# Reshaping a minibinder for a Micrococcales PRD domain-containing protein

The target was a PRD domain-containing protein from Micrococcales.

Target sequence: MDPTLQERLDIFRAMPAVPDEAVDLVAAELTRLDPAQTLTDDQAGSFVSHAVNALARLSAGDVSVEAPSDTVYQQVRDEDPQAEERARAFVERVQARLGRALPEAELKFITIHFAALAQHTRKEHP

Starting binder: SLYLIKRYIGGKTMEYLEYDGEVDFYEVDVYEGNSYKLYEVKTKKEVEKIFKKYKKKNKPKTPLIIDVLVFPKR

The predicted pose of the binder on its target:
Amino acid sequence: MDPTLQERLDIFRAMPAVPDEAVDLVAAELTRLDPAQTLTDDQAGSFVSHAVNALARLSAGDVSVEAPSDTVYQQVRDEDPQAEERARAFVERVQARLGRALPEAELKFITIHFAALAQHTRKEHP
Amino acid sequence: SLYLIKRYIGGKTMEYLEYDGEVDFYEVDVYEGNSYKLYEVKTKKEVEKIFKKYKKKNKPKTPLIIDVLVFPKR
């Protein structure tokens, strides 16, 4: 794994309010998306940050996150409809493991960050 | 198209992609300890103000991650 991306995961794992399980689920999602472990922090860092913190908030029962702007979300959906599909699949895996459903606002943010991840990797092997 | 142009992690500022085109807006994501704040701003000056605000007040032992995404004009 890219050392800077690993450092990002390690920073979140050290935070008291971030459960190890949240970091483990996001690390597992990275492995699913990238079995060859070629992703770098500049490609996946924003996804890691949002996903880990969304899961930490979910585990704490925190539903206070406001949705992203509709303009941003619609632009992402128009440009990368697969990002929403990937986000929904991830949310389903989270619900199966943690027993809680992510709020719609969190799903929208995760969608945006899946789109960013896909965009950063589009110039390389699929 | 989204571009990650600036990142602050582990006390280091890392700059990745340069974007020279027209920008619709910047998204700045700030993670400080367990706190998350999202900013949408129109100018690079506003982005730099956010960096200065958080770097100035941040204690060395408190984790701080700032990610900047660029949303270009169509």

Every structure and binding effect described here was computed, not measured.

## The N-terminal end and the face of the sheet

The first mutant was L2->V/R7->E. Binder L2 rested on target A116 and hydrogen-bonded through its backbone to Q119, while binder R7 formed a salt bridge with target D41, close to R8. With both substitutions in place, predicted binding was weaker than for the reference, the best design so far and at this point the starting one. No reliable pose emerged. Glutamate may have repelled D41, though the valine could also have contributed.

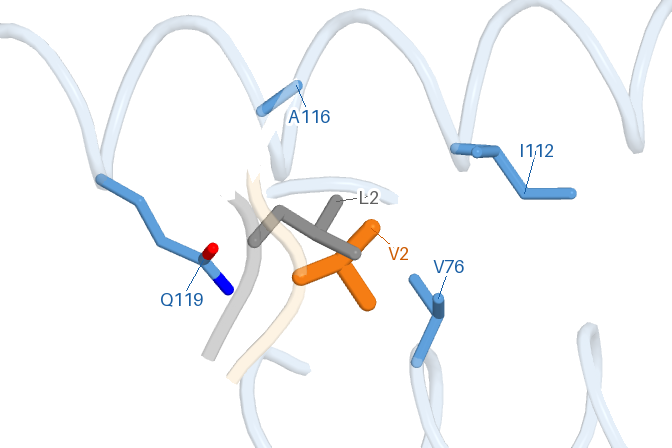
L2->V near target V76, I112, A116 and Q119, with the old side chain gray, the new one orange and target residues blue. In every panel, a dashed line is a polar contact in that particular model; the text counts only contacts that most of the models share.

L38->Y/I65->H changed two strand residues, the first lying against target F109 and the second against target R8 and F12. The pair produced a loss in predicted binding and left the binder's placement uncertain. More polar rings plausibly suited these phenylalanine surfaces less well than aliphatic side chains.

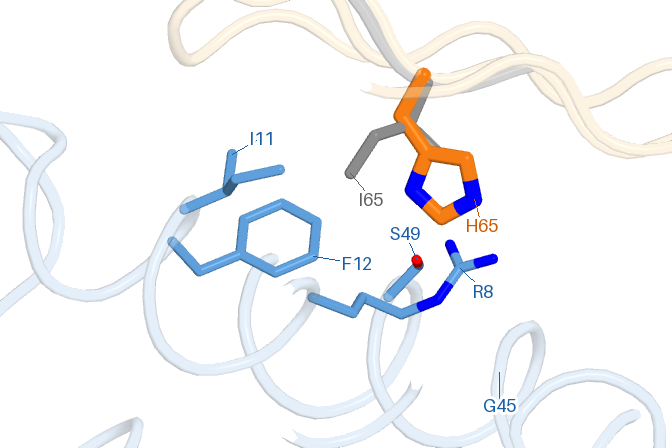
I65->H laid onto the reference pose, with target R8, I11, F12, G45 and S49.

In S1->A/F71->M, the old serine made a backbone hydrogen bond to target E79, and the phenylalanine touched target V72. The prediction came back essentially unchanged. Binder M71 reached target V72 and Q75, A1 only grazed the surface, and small gains and losses elsewhere may have cancelled out.

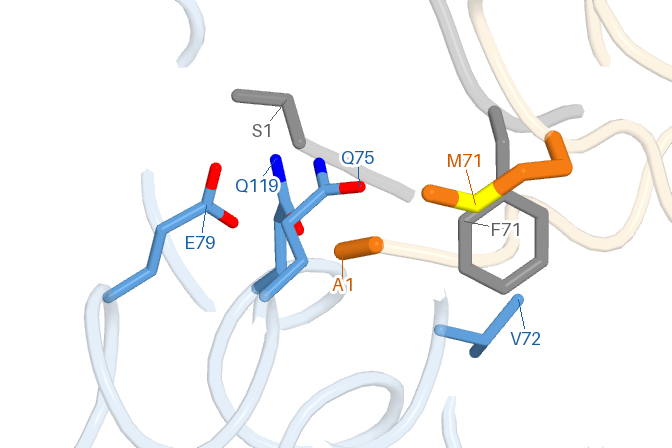
S1->A/F71->M with target V72, Q75, E79 and Q119.

S1->K/P63->K replaced the same serine and a loop proline that sat on target I11 and M15. With the two lysines, modelled binding was weaker than for the reference, and there was no dependable pose. Placing a charge on that nonpolar patch was one possible cause.

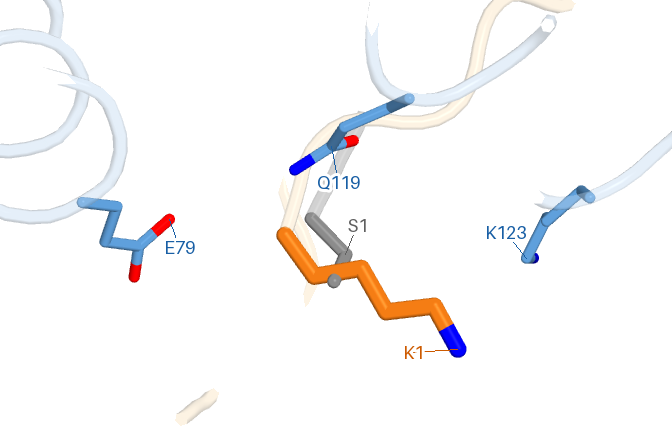
S1->K with target E79, Q119 and K123.

L2->F/E27->N altered the leucine on target A116 and a glutamate that skimmed target H50 and H113. It produced no net change in predicted binding. Binder F2 spread across target V76, I112, A115 and A116, while N27 made no lasting contact. There seemed to be room for a ring, but no evident reward.

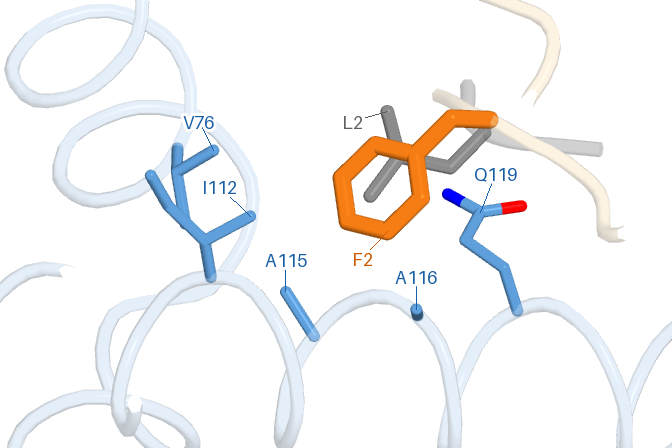
L2->F with target V76, I112, A115, A116 and Q119.

E27->L/E40->L removed that glutamate and another that brushed target S69 and V72. Computed binding stayed about level with the reference. Binder L27 remained peripheral, and L40 settled on target V72 as binder F71 lost it, perhaps just trading one contact for another.

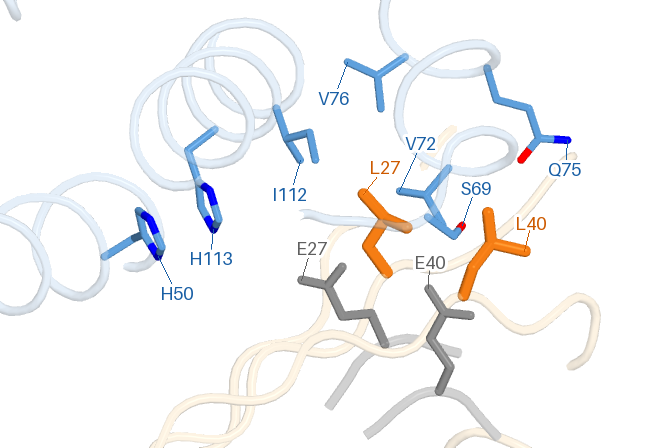
E27->L/E40->L with target H50, S69, V72, V76, I112 and H113.

## The loops and strand ends

G33->I/N34->L changed a loop where the glycine lightly touched target M15 and the asparagine lay on target A17. With these in place, predicted binding was weaker, and the complex could not be modelled with confidence. Glycine and asparagine can adopt turn conformations that are difficult for most residues, so the loop may have been strained.

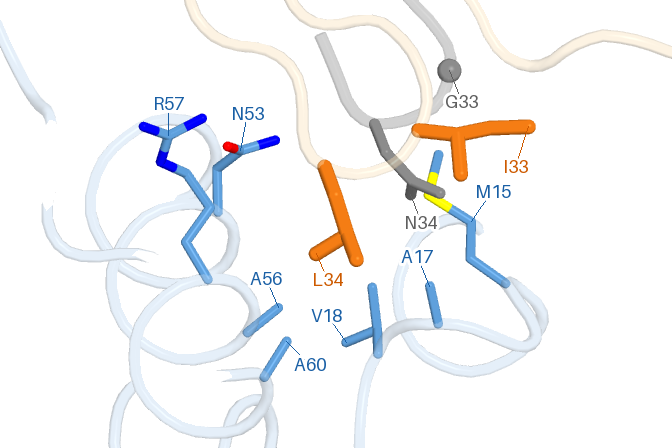
G33->I/N34->L with target M15, A17, N53, A56 and R57.

Next came I9->L/F71->W, at positions that contacted target I11 and V72, respectively. The pair produced a large gain in predicted binding and became the reference. Binder L9 touched target R8 as well as I11, and W71 reached target I112. The pose shifted, bringing binder L4 onto target G45 and binder I65 onto target I11, while giving up some packing on target H50 and F109. The larger indole may have helped reseat the binder, but neither substitution was tested alone.

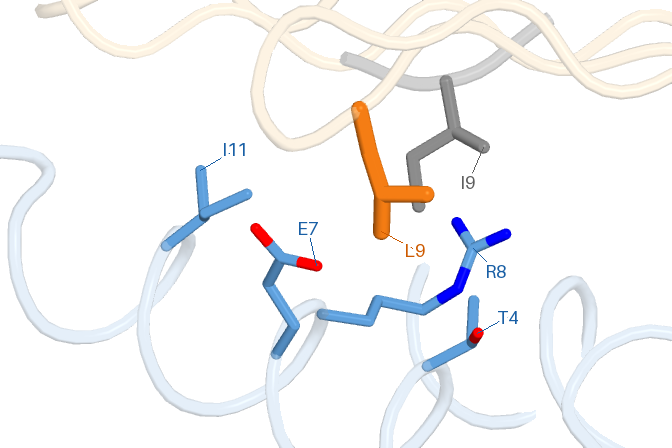
I9->L with target T4, E7, R8 and I11.

L2->I/L64->I followed. Binder L2 now lay against target H113 with a backbone hydrogen bond to H120, and binder L64 only skirted target I11 and M15. The prediction improved greatly, making this mutant the new reference. Binder I2 packed against target A116 and bonded through its backbone to Q119, while I64 stayed marginal. Binder K12 gained a salt bridge to target E7, and binder Y31 regained its packing on target H50. Because leucine and isoleucine are isomers, the benefit probably came from shape, with branching near the backbone adjusting one or both loops.

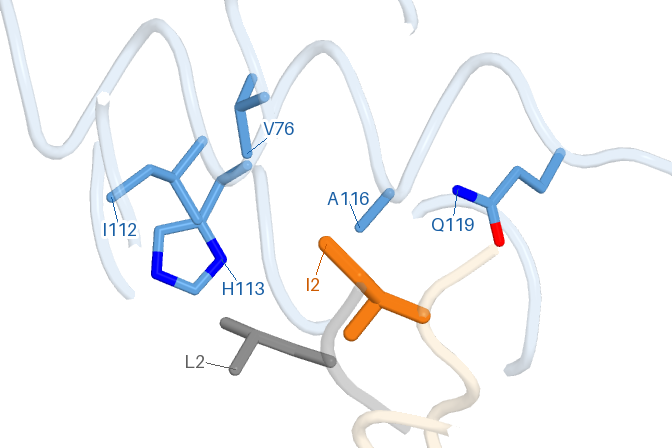
L2->I with target V76, I112, H113, A116 and Q119.

## Polar contacts and the rim

In R7->K/G33->A, the arginine had paired with target D41, and the glycine's backbone had hydrogen-bonded to target N53. With both substituted, expected binding was weaker than for the reference. Binder K7 bridged to target D41 and D42, but A33 lacked the N53 bond, and binder K12 lost target E7. Disturbing the glycine loop may have outweighed the added salt bridge.

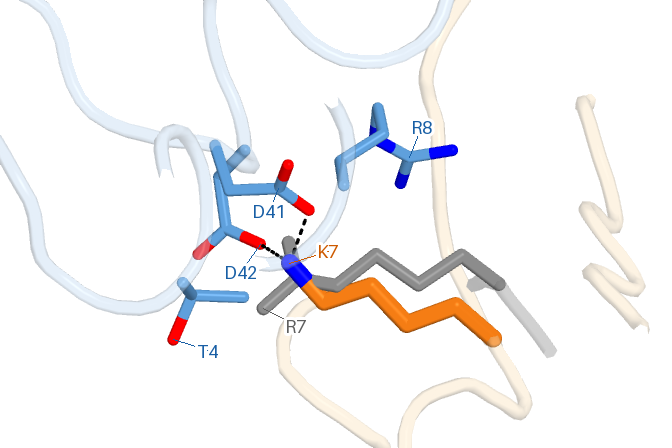
R7->K with target T4, R8, D41 and D42.

F25->Y/Y54->E changed a ring resting on target V72 and a helix residue with no stable target contact. It produced a loss in computed binding. Binder Y25 hardly reached V72, E54 stayed uninvolved, and binder Y36 and L38 came off target F109. The added hydroxyl may have fitted poorly, although an effect through the helix was also possible.

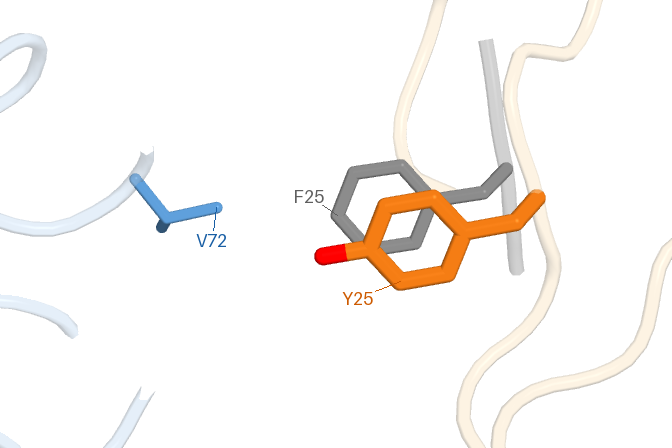
F25->Y with target V72.

D20->K/G33->A combined a loop aspartate that had no steady partner with the glycine bonded to target N53. The prediction fell far below the reference. Binder A33 again lacked that bond, K20 found no partner, and binder I2 lost its bond to target Q119. A second decline with alanine suggested that glycine mattered here, but the contacts did not explain why this one was larger.

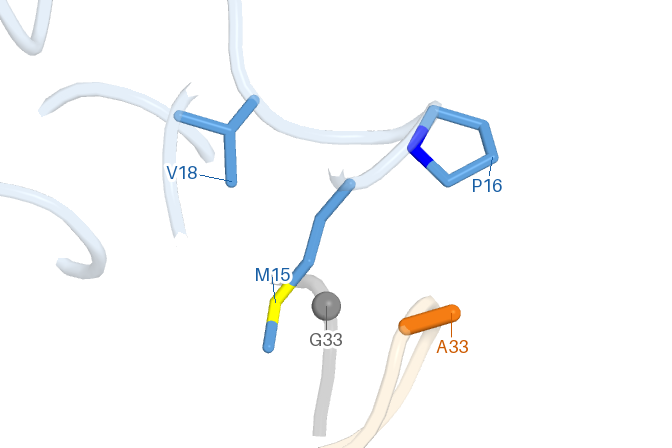
G33->A with target M15, P16 and V18.

## The central patch and the chain termini

M14->R/I65->D replaced a methionine on target T4 and an isoleucine nestled among target I11, F12 and M15. With these charges in place, predicted binding was far weaker, and no trustworthy pose was found. Burying aspartate among nonpolar residues was a likely cost, consistent with the earlier histidine mutant, though both carried a second substitution.

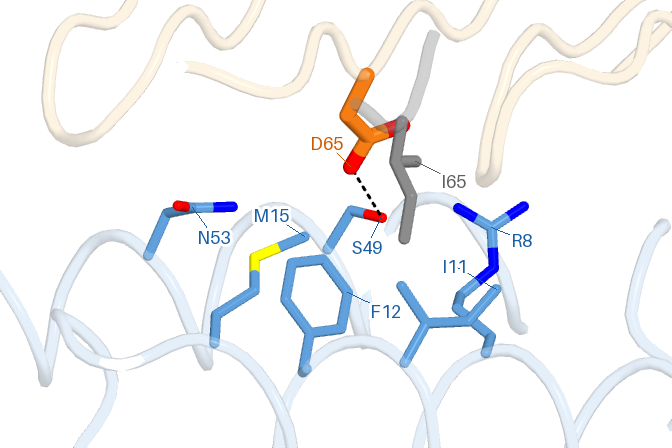
I65->D with target R8, I11, F12, M15, S49 and N53.

S1->N/R74->S changed both ends of the binder, where the serine brushed target E79 and Q119 and the arginine formed a salt bridge with E79. It produced a loss in modelled binding. Binder N1 lay against Q119, but I2 lost its backbone bond there and S74 made no steady contact. The missing polar links probably accounted for the decline.

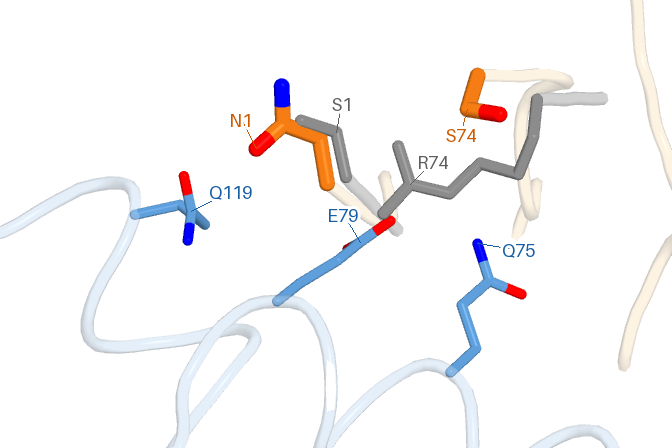
S1->N/R74->S with target Q75, E79 and Q119.

In P63->K/D67->F, the proline had covered target I11 and M15, and the aspartate had made a salt bridge to target R8 and a hydrogen bond to S49. Predicted binding weakened sharply, leaving no convincing pose. Both substitutions looked mismatched: lysine brought charge to a nonpolar patch, and phenylalanine could supply neither of the aspartate's bonds.

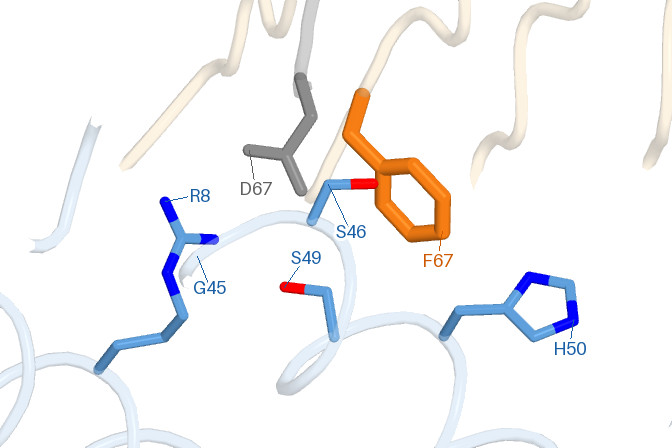
D67->F with target R8, G45, S46, S49 and H50.

I2->A/L9->I trimmed the side chain on target A116 and reverted the one on target R8. With these in place, computed binding was about the same, and the reference was kept. Binder A2 lost its packing but held the backbone bond to target Q119, and I9 touched target R8 and I11. The salt bridge from binder K12 to target E7 disappeared, suggesting it was dispensable. The result also hinted, without isolating it, that W71 had mattered more than L9.

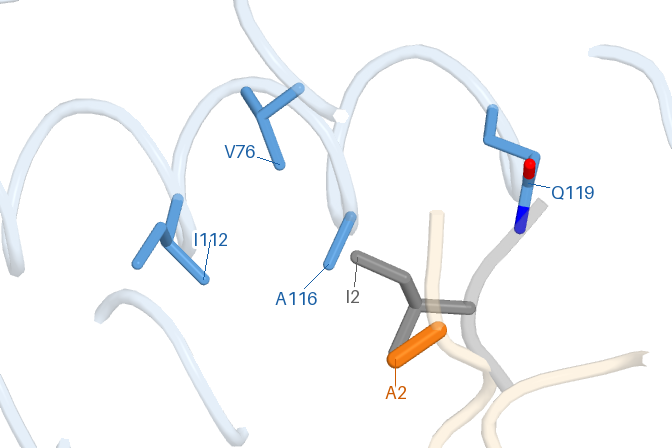
I2->A with target V76, I112, A116 and Q119.

Y31->Q/P63->L replaced a tyrosine set against target F12, S49, H50 and N53, and hydrogen-bonded to H50, along with the proline on target I11 and M15. It produced a large loss in predicted binding, with no well-defined pose. Glutamine probably could not replace the ring's broad contact. Since leucine is also nonpolar, any cost at position 63 may have reflected the loss of proline's shape and rigidity.

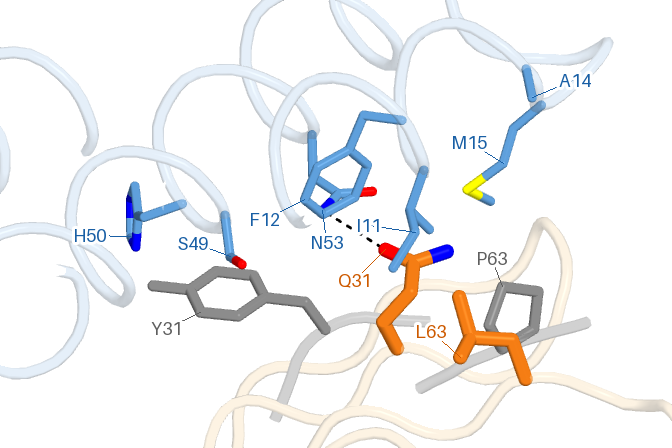
Y31->Q/P63->L with target I11, F12, M15, S49, H50 and N53.

## The whole interface

The best design carried L2->I/I9->L/L64->I/F71->W. It was predicted to bind far better than the start, with a confidently modelled interface.

Final binder: SIYLIKRYLGGKTMEYLEYDGEVDFYEVDVYEGNSYKLYEVKTKKEVEKIFKKYKKKNKPKTPIIIDVLVWPKR

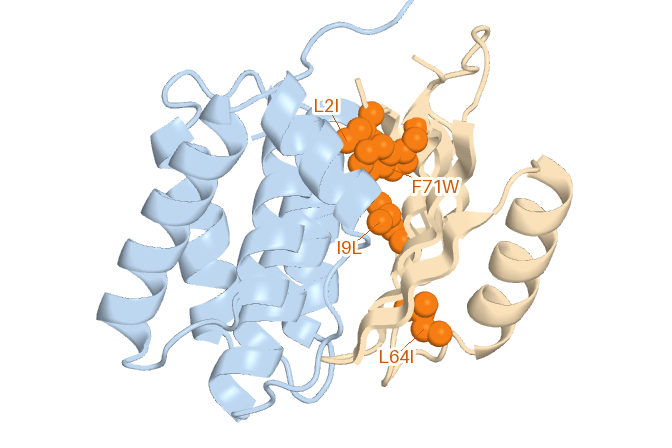
The final complex, with the target pale blue, the binder pale orange and side chains that differ from the start as orange spheres.

Because substitutions always came in pairs, preferences at single positions remain inferences. At the centre, the predictions favored nonpolar cover for target I11, F12 and M15, supplied by binder P63 and I65, and an aromatic hydrogen-bonding residue, binder Y31, against target H50. They also favored hydrophobic side chains nearby: a large ring at binder position 71 spanning target V72, Q75, V76 and I112, binder F25 on target V72, and binder L38 on target F109.

Around that packing, the predictions favored complementary charges, with binder D67 facing target R8, binder R7 facing target D41 and binder R74 facing target E79. Backbone contacts seemed to count too, especially from a glycine at binder position 33 to target N53. Binder position 2, beside target Q119, tolerated several side-chain sizes, and position 9 took leucine or isoleucine.

What the predictions disfavored was charged or polar residues on the hydrophobic patches, added bulk in the glycine loop, and removing or reversing the charges that faced target R8, D41 and E79.